Target, a glycosyltransferase family A protein from Microcystis aeruginosa: MLASFNQPILSIVSPTIGNFSGYWLQQLLSVQGNVEFILVYPPGTTAAFIADPRVKILYSLYKGETPQRAFGLMNATGQYILALDDDDFVHPDVVSHIPHPQLSHKLSPSRDLSKNT

Starting antibody Fv, with heavy (VH) and light (VL) chains: VH: DVQLQESGPSLVKPSQTLSLTCSVTGDSRSSKYWSWIRKFPGNRLEYMGYVEYDGDTYYNPSLKSRISITRDTSKNQYYLDLNSVTTEDTATYYCANSNFEYWGQGTLVTVSA VL: DIVLTQSPATLSVTPGNSVSLSCRASQSIDFFLHWYQQKSHESPRLLIKYATFLQSGIPSRFSGSGSGTDFTLSINSVETEDFGMYFCQQSQTLPLTFGGGTKLEIK

Predicted structure:
Amino acid sequence: MLASFNQPILSIVSPTIGNFSGYWLQQLLSVQGNVEFILVYPPGTTAAFIADPRVKILYSLYKGETPQRAFGLMNATGQYILALDDDDFVHPDVVSHIPHPQLSHKLSPSRDLSKNT
Amino acid sequence: DVQLQESGPSLVKPSQTLSLTCSVTGDSRSSKYWSWIRKFPGNRLEYMGYVEYDGDTYYNPSLKSRISITRDTSKNQYYLDLNSVTTEDTATYYCANSNFEYWGQGTLVTVSA
Amino acid sequence: DIVLTQSPATLSVTPGNSVSLSCRASQSIDFFLHWYQQKSHESPRLLIKYATFLQSGIPSRFSGSGSGTDFTLSINSVETEDFGMYFCQQSQTLPLTFGGGTKLEIK
């Protein structure tokens, strides 16, 4: 039964301090398919409870967007990885459009998906 | 669609173990957690805990020494055991899925000597 | 545990009028506040997630507002099917906690 846990198609990595909007979270969780959402918090913070099975909460060793993003990227298990700031958006159908997803105008600095090695 | 239904005894004596079953029908694989919540007389709701499909659990610290939540994924059933009950455990017991979109109908359990 | 205080405990209203129900948290819960309706002999029904997001199938006369510690559920032009109990629930911190409820009843 548990042997059915397969590699995600997409990892969405989001550095955050927890100050994202409810709208952002709702839009993130609306993404369909075999996705993991990796939210990376700085040390000394406590993430809210998010009851979506695809969400993984990580705590980086150092505060700052760069070390938080790097920690999330190191821990991503998806076939493809998207870096997404906690105020940027991706279309709910993004998985079905890999490798050429339809992305919002407010994408994170990483506009394109990258294949996880 | 997911449907949940609680079953078990309606009367339990003090010091005994309260045992309830949550039976789930429909596609349950979209949920990560299966929760137990109880409602006391006077409308106070208490979150009791959850079990994941993988068997991992969370228990409210107020109940931690007395509560056990388990599952049988082949039957799509989730179980609550509450040990050493007192009259203060009299409540309506609900099961719910992880996002609380689906709840069972609730089952009243009275603890009385 | 985070305590959620709902007020008033009971709210009497004539159908057609509008009402607001209050939920106050003992510490900041940002937007991690959810609203439920429970009618007699029924299970709770999720109305609003994350303070302001109306769930599918819930009438548009319901709305939520607030953040931090002060939250409001508003019902514009109450209908007879709206009478019952209303609970807020926070998900910022485990254990999840519920407010004591507001009973909405016919005047």

The site combines a helical stretch of the target, around Gly22 to Gln26, with loop residues including Phe20, Ala48, Phe49, Ala51 and Pro53. At the start, light CDR-L1 and CDR-L2 cover the helix, while CDR-L3 and the heavy chain gather around target Phe49 and its neighbors.

Antibody residues are always marked heavy or light, and unmarked residues belong to the target. Numbering runs sequentially along each chain, without an antibody numbering scheme. All structures and binding effects here are model predictions, not experimental findings.

## Round 1

Heavy S30Y and heavy Y50R send computed binding sharply down. In the starting design, heavy Ser30 grazes Pro53 and heavy Tyr50 rests against Phe49. The variant has no reliable pose, so its contacts are unknown, but a charged arginine may be a poor neighbor for that ring. The starting design remains the current lead.

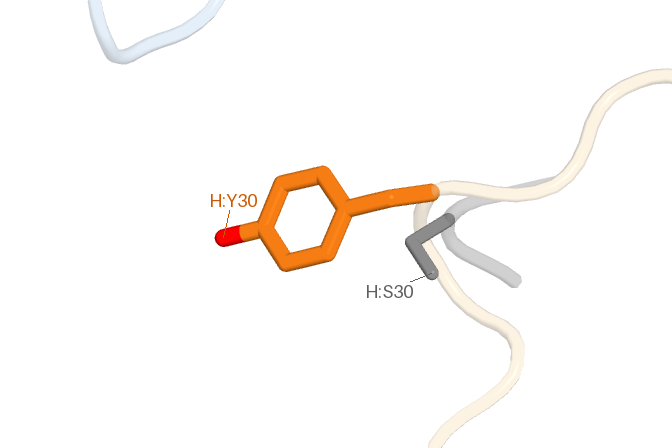
Heavy S30Y on the earlier pose, with no target residue near enough to draw; close-ups show old side chains in gray, new ones in orange and target residues in blue. Only one of the repeated predictions is pictured each time, with dashes for its possible hydrogen bonds; the discussion ignores those that don't recur across predictions.

## Round 2

With light L94I and light L96K, the modelled interaction gets much weaker. Both CDR-L3 leucines lie against Phe49, and the variant cannot be placed confidently. Isoleucine changes shape while lysine adds charge to a greasy contact, making lysine the likelier, though unproven, culprit.

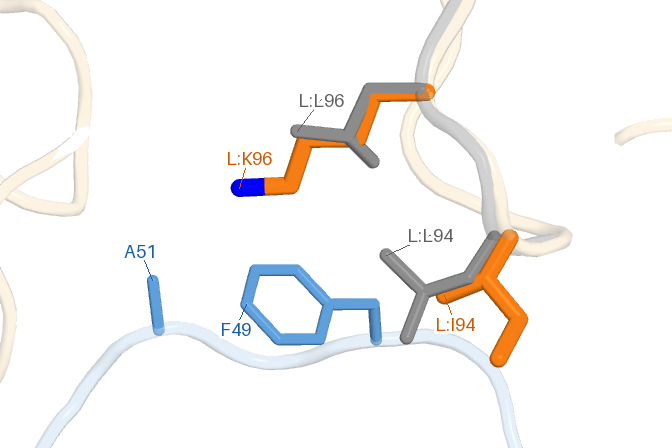
Light L94I and L96K on the earlier pose, near target Phe49 and Ala51.

## Round 3

Heavy S98R joins light K49H, F53I and S91R, and the predicted effect is strongly negative. Heavy Ser98 sits against Ala51, light Ser91 hydrogen-bonds backbone to backbone with Phe49, light Phe53 covers the helix, and framework light Lys49 brushes Gln26. No dependable pose emerges, perhaps because long arginines crowd spaces that held serines.

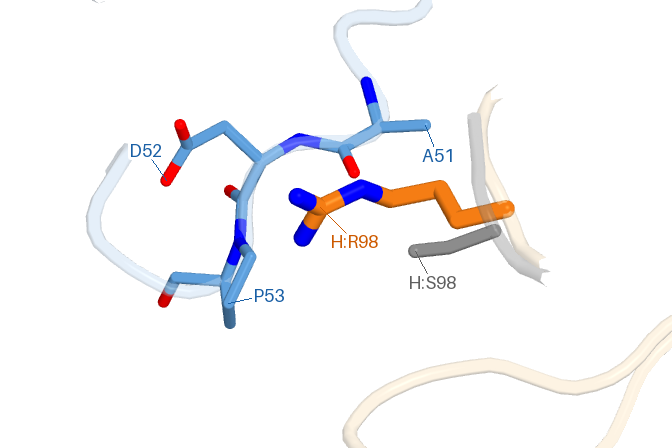
Heavy S98R on the earlier pose, near target Ala51, Asp52 and Pro53.

## Round 4

Heavy Y53F and light F53W make computed binding go up. Heavy position 53 has no steady target contact before or after. Light Phe53 lies on Gly22, Tyr23 and Gln26, whereas the larger tryptophan reaches along the helix to Gln26 and Leu29. Light Ser91 also gains a further hydrogen bond to the Phe49 backbone. The tryptophan's nonpolar reach plausibly helps, though it is not tested alone. This pair becomes the current lead.

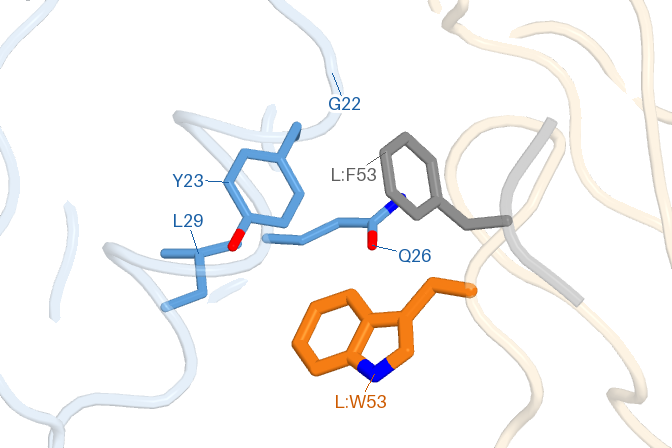
Light F53W beside target Gly22, Tyr23, Gln26 and Leu29.

## Round 5

After heavy S30T and light W53F, the modelled interaction is far weaker. Heavy Ser30 only skims Pro53, while light Trp53 covers Gln26 and Leu29. The variant's pose is uncertain. Returning to the smaller ring may forfeit the Leu29 contact, but the threonine could also contribute.

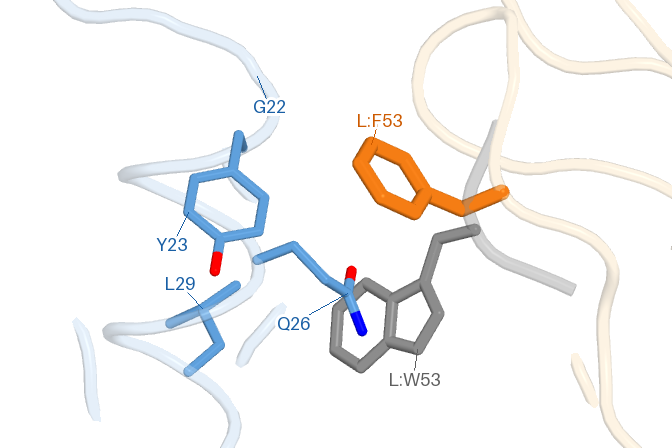
Light W53F with target Gly22, Tyr23, Gln26 and Leu29.

## Round 6

Light F31I with light L96M has a large negative predicted effect. Light Phe31 in CDR-L1 spreads across Phe20, Ser21, Gly22 and Leu25, and light Leu96 touches Phe49. Both replacements stay hydrophobic, yet no convincing pose results, suggesting that shape matters too. A flat ring can lie close over a glycine in a way that branched isoleucine may not.

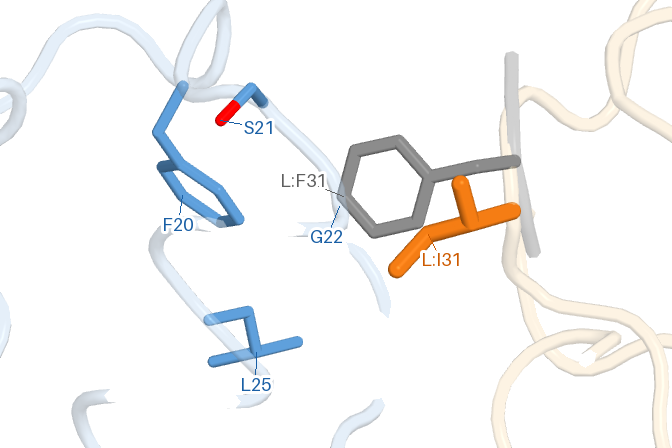
Light F31I with target Phe20, Ser21, Gly22 and Leu25.

## Round 7

Computed binding drops steeply with light W53E and light Q92F. The first removes the ring lying on Gln26 and Leu29, and the second puts a ring where light Gln92 grazes Ala47, Ala48 and Phe49. Without a trustworthy pose, neither replacement can be singled out.

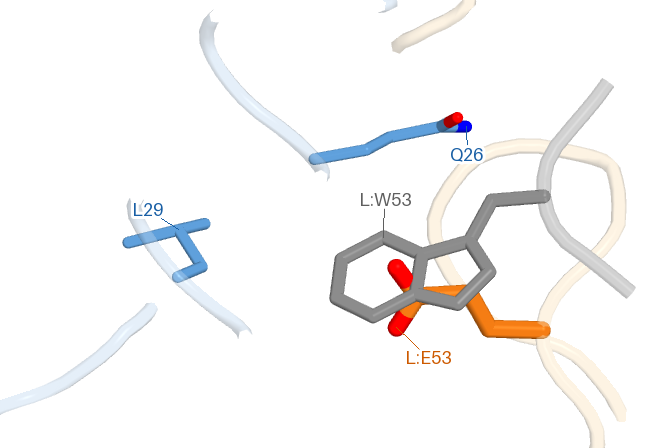
Light W53E beside target Gln26 and Leu29.

## Round 8

Heavy S30Y comes with light F31W, S91N and Q92F, and the modelled interaction weakens greatly. All four side chains grow, and the complex is not confidently placed. Light Phe31 already fits against the start of the helix and light Ser91 hydrogen-bonds to Phe49, so crowding at either is plausible. The other two positions have only marginal contacts to lose.

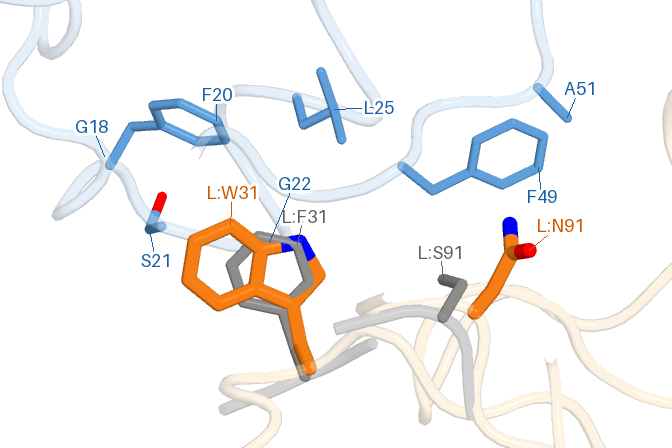
Light F31W and S91N near target Phe20, Gly22, Leu25 and Phe49.

## Round 9

For light T52K and light W53F, the predicted effect is heavily negative. Light Thr52 hydrogen-bonds to Gln26, and light Trp53 lies on Gln26 and Leu29, so both replacements disturb the same patch. The new pose is unreliable. Sharing W53F with round 5 suggests that this lead depends on its tryptophan.

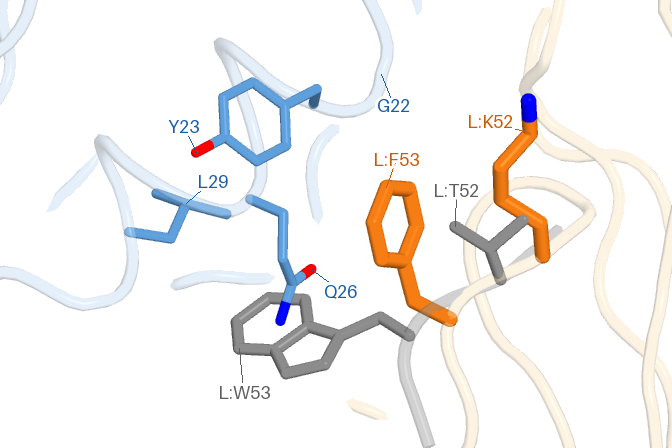
Light W53F and T52K near target Gly22, Tyr23, Gln26 and Leu29.

## Round 10

Heavy Y33Q and S98T, together with light S91R and L96R, bring computed binding far down. Heavy Tyr33, light Ser91 and light Leu96 all touch Phe49, with heavy Ser98 nearby at Ala51 and Pro53. No clear pose remains. Losing a ring and adding two charges probably spoils the nonpolar surroundings of Phe49.

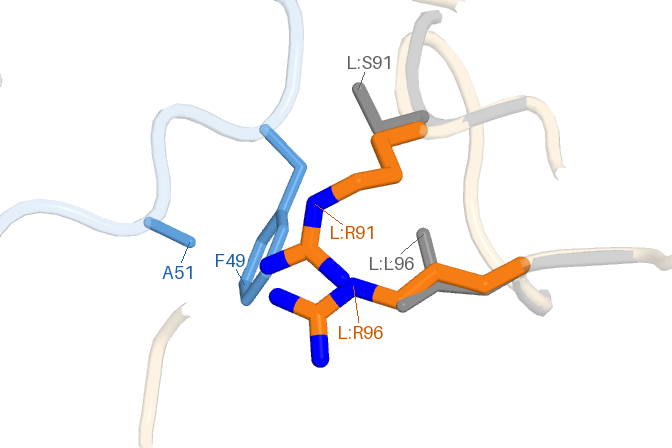
Light S91R and L96R on the earlier pose, near target Phe49 and Ala51.

## Round 11

With heavy K32E and F53Y plus light T52K and Q92F, the modelled interaction gets stronger. The pose shifts. Light Phe92 rests on Ala48 and forms a backbone-to-backbone hydrogen bond with Phe49. Heavy Glu32 only brushes Pro53, giving up the lysine's closer contact and its hydrogen bond to the Val55 backbone. Light Lys52 loses the threonine's bond to Gln26, and the restored heavy Tyr53 has no steady contact.

Unchanged residues also switch partners. Heavy Arg29 gains a salt bridge with Asp52, despite approaching the like-charged Arg54, and heavy Ser31 settles against Arg54. Heavy Tyr50 leaves Phe49, light Phe32 leaves Phe20, and light Trp53 leaves Leu29. Both light replacements appeared in earlier losing variants, so the gain probably depends on the combination and its pose. All four carry into the current lead.

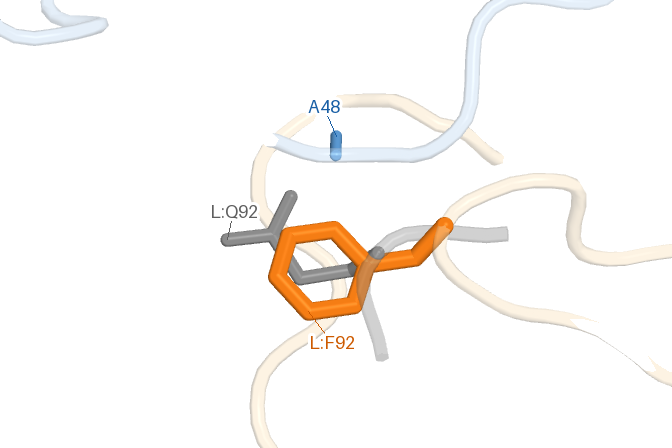
Light Q92F beside target Ala48.

## Round 12

Heavy E32G and light W53N push computed binding down substantially. Light Trp53, by now resting on Tyr23, gives way to an asparagine that hydrogen-bonds to Gln26 and the Gly22 backbone. Heavy Gly32 still grazes Pro53, but heavy Arg29 loses its salt bridge and heavy Ser31 leaves Arg54. Glycine may loosen CDR-H1, costing more than the new hydrogen bonds return.

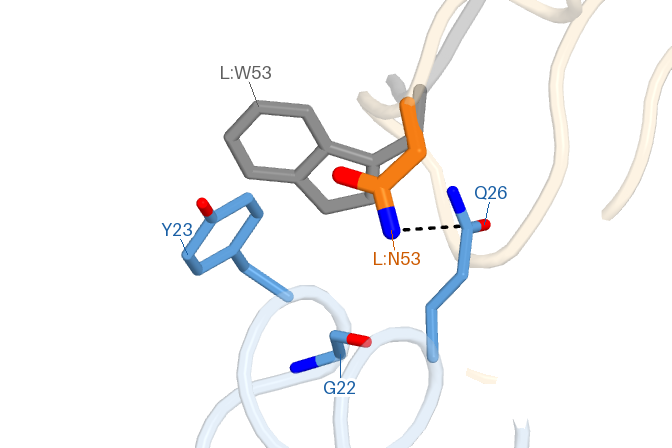
Light W53N with target Gly22, Tyr23 and Gln26.

## Round 13

The predicted effect of heavy R29L with heavy E32G is markedly negative. Leucine cannot form the salt bridge that heavy Arg29 makes with Asp52, and glycine may again unsettle the loop. Removing the like charge near Arg54 does not appear to compensate, though the pose is too uncertain to inspect.

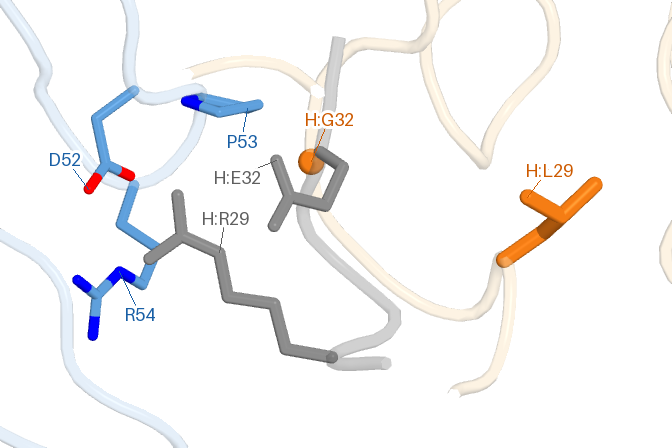
Heavy R29L and E32G on the earlier pose, near target Asp52, Pro53 and Arg54.

## Round 14

Heavy S98A and light F32V leave the modelled interaction much weaker. Heavy Ser98 has only glancing contact with Ala51 and Pro53, but light Phe32 spans Leu25 and Ala48, linking the target's helix and loop. No reliable pose is found, and valine may be too short to bridge that gap.

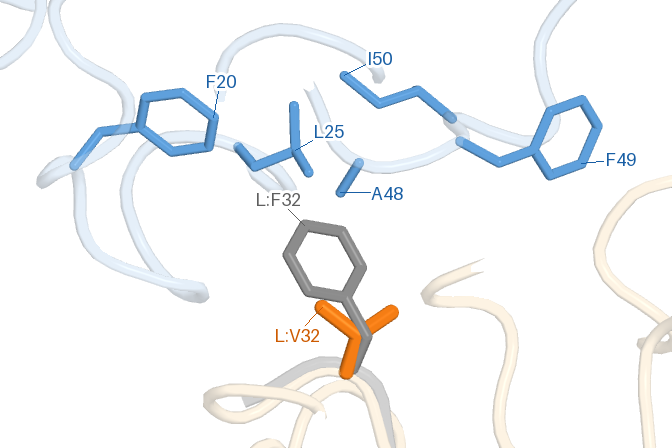
Light F32V on the earlier pose, near target Phe20, Leu25, Ala48, Phe49 and Ile50.

## Round 15

Computed binding goes up with heavy N99S and light W53E. Heavy Asn99 in CDR-H3 skims Ala51, and the serine has no steady contact. Light Glu53 keeps the tryptophan's contact with Tyr23 and adds one with Gln26. These small changes do not fully explain the gain. W53E was part of a loss in round 7, but the tryptophan then had a Leu29 contact to lose, which may account for the difference. Both replacements join the current lead.

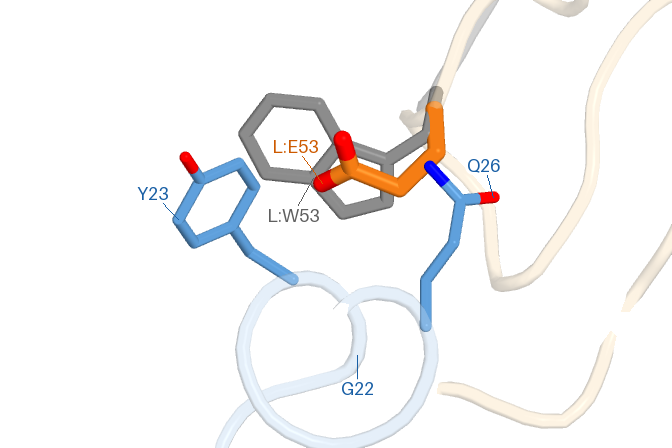
Light W53E with target Gly22, Tyr23 and Gln26.

## Round 16

Heavy E32G and S98H, with light E53N and F92R, have a strongly negative predicted effect. Heavy His98 lies against Ala51, Asp52 and Pro53, more closely than the serine. Light Asn53 trades the Tyr23 contact for a hydrogen bond to Gln26, and light Arg92 preserves the Ala48 contact and the backbone bond to Phe49. However, heavy Arg29 and heavy Tyr33 both lose Asp52. As in round 12, heavy Gly32 and light Asn53 accompany a broken salt bridge, with the glycine the nearer suspect.

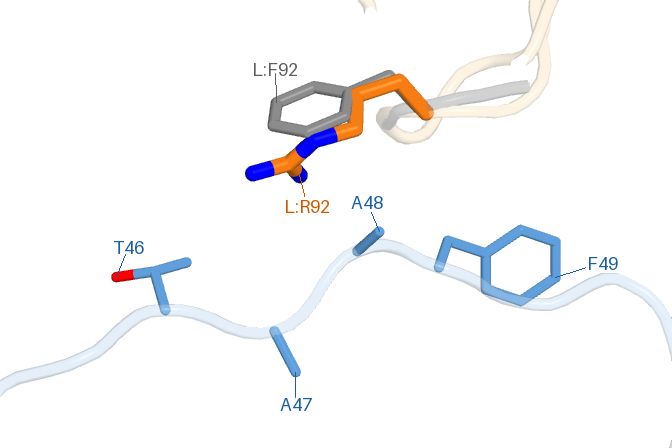
Light F92R beside target Thr46, Ala47, Ala48 and Phe49.

## Round 17

Light S91W and light L94R make computed binding fall a long way. Light Ser91 now only brushes Phe49, while light Leu94 still lies against it. The variant has no dependable pose. Bulk at the first position and charge at the second could each obstruct the space for that ring.

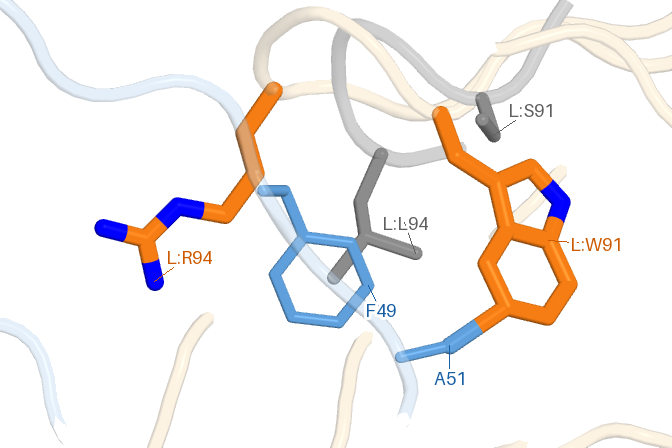
Light S91W and L94R near target Phe49 and Ala51.

## Round 18

With heavy Y53N and S98M plus light F31M and F32Q, the modelled interaction gets far weaker. The heavy positions contribute little direct contact, whereas the light phenylalanines together cover Phe20 through Gly22, Leu25 and Ala48. The pose is unresolved, but losing both rings is the likeliest cause.

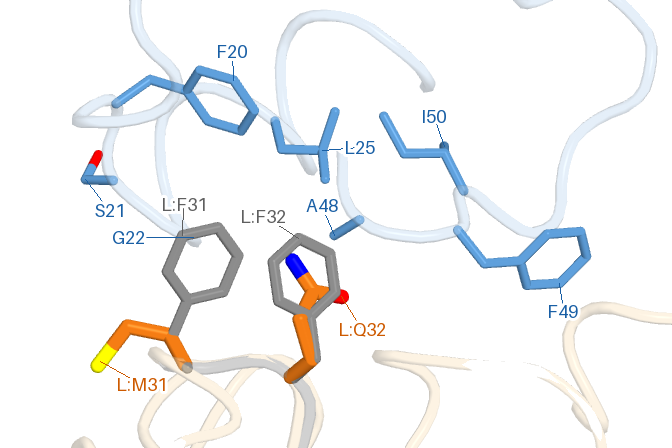
Light F32Q and F31M on the earlier pose, near target Phe20, Gly22, Leu25 and Ala48.

## What the predictions favor

The best design overall is the one from round 15: VH: DVQLQESGPSLVKPSQTLSLTCSVTGDSRSSEYWSWIRKFPGNRLEYMGYVEYDGDTYYNPSLKSRISITRDTSKNQYYLDLNSVTTEDTATYYCANSSFEYWGQGTLVTVSA VL: DIVLTQSPATLSVTPGNSVSLSCRASQSIDFFLHWYQQKSHESPRLLIKYAKELQSGIPSRFSGSGSGTDFTLSINSVETEDFGMYFCQQSFTLPLTFGGGTKLEIK

It differs from the start by heavy K32E and N99S and light T52K, F53E and Q92F. Its predicted binding is far stronger, and its interface is modelled with confidence.

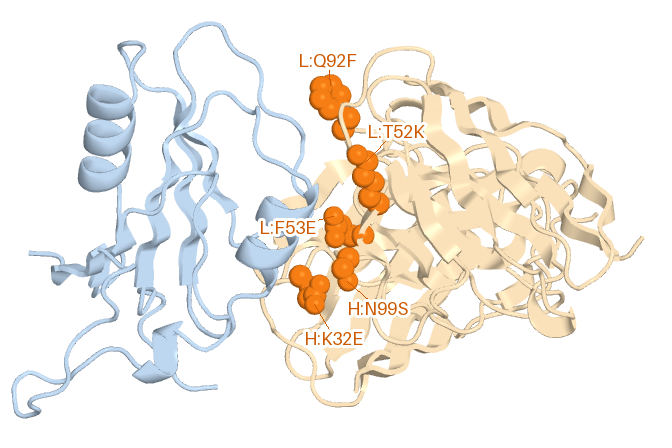
The whole final complex, with the target pale blue, the binder pale orange and side chains that differ from the start as orange spheres.

The predictions favor nonpolar surroundings for target Phe49, supplied by heavy Tyr33 and light Leu94 and Leu96, with a small residue at light 91. Light Phe92 covers Ala48 and bonds to Phe49 through its backbone, an interaction that does not require the ring.

On the helix side, they favor aromatics at light 31, 32 and 50, all touching Leu25. Light Gln55 hydrogen-bonds to Gln26, and the preference at light 53 appears to depend on pose: tryptophan when it reaches Leu29, glutamate against Tyr23 and Gln26 after the shift. At the other end, they favor heavy Arg29 paired with Asp52, heavy Ser31 against Arg54, and glutamate at heavy 32.

The modelled results argue against charge or extra bulk around Phe49, loss of the CDR-L1 rings, and glycine at heavy 32. Because every replacement is tested alongside others, these preferences remain inferences from combinations.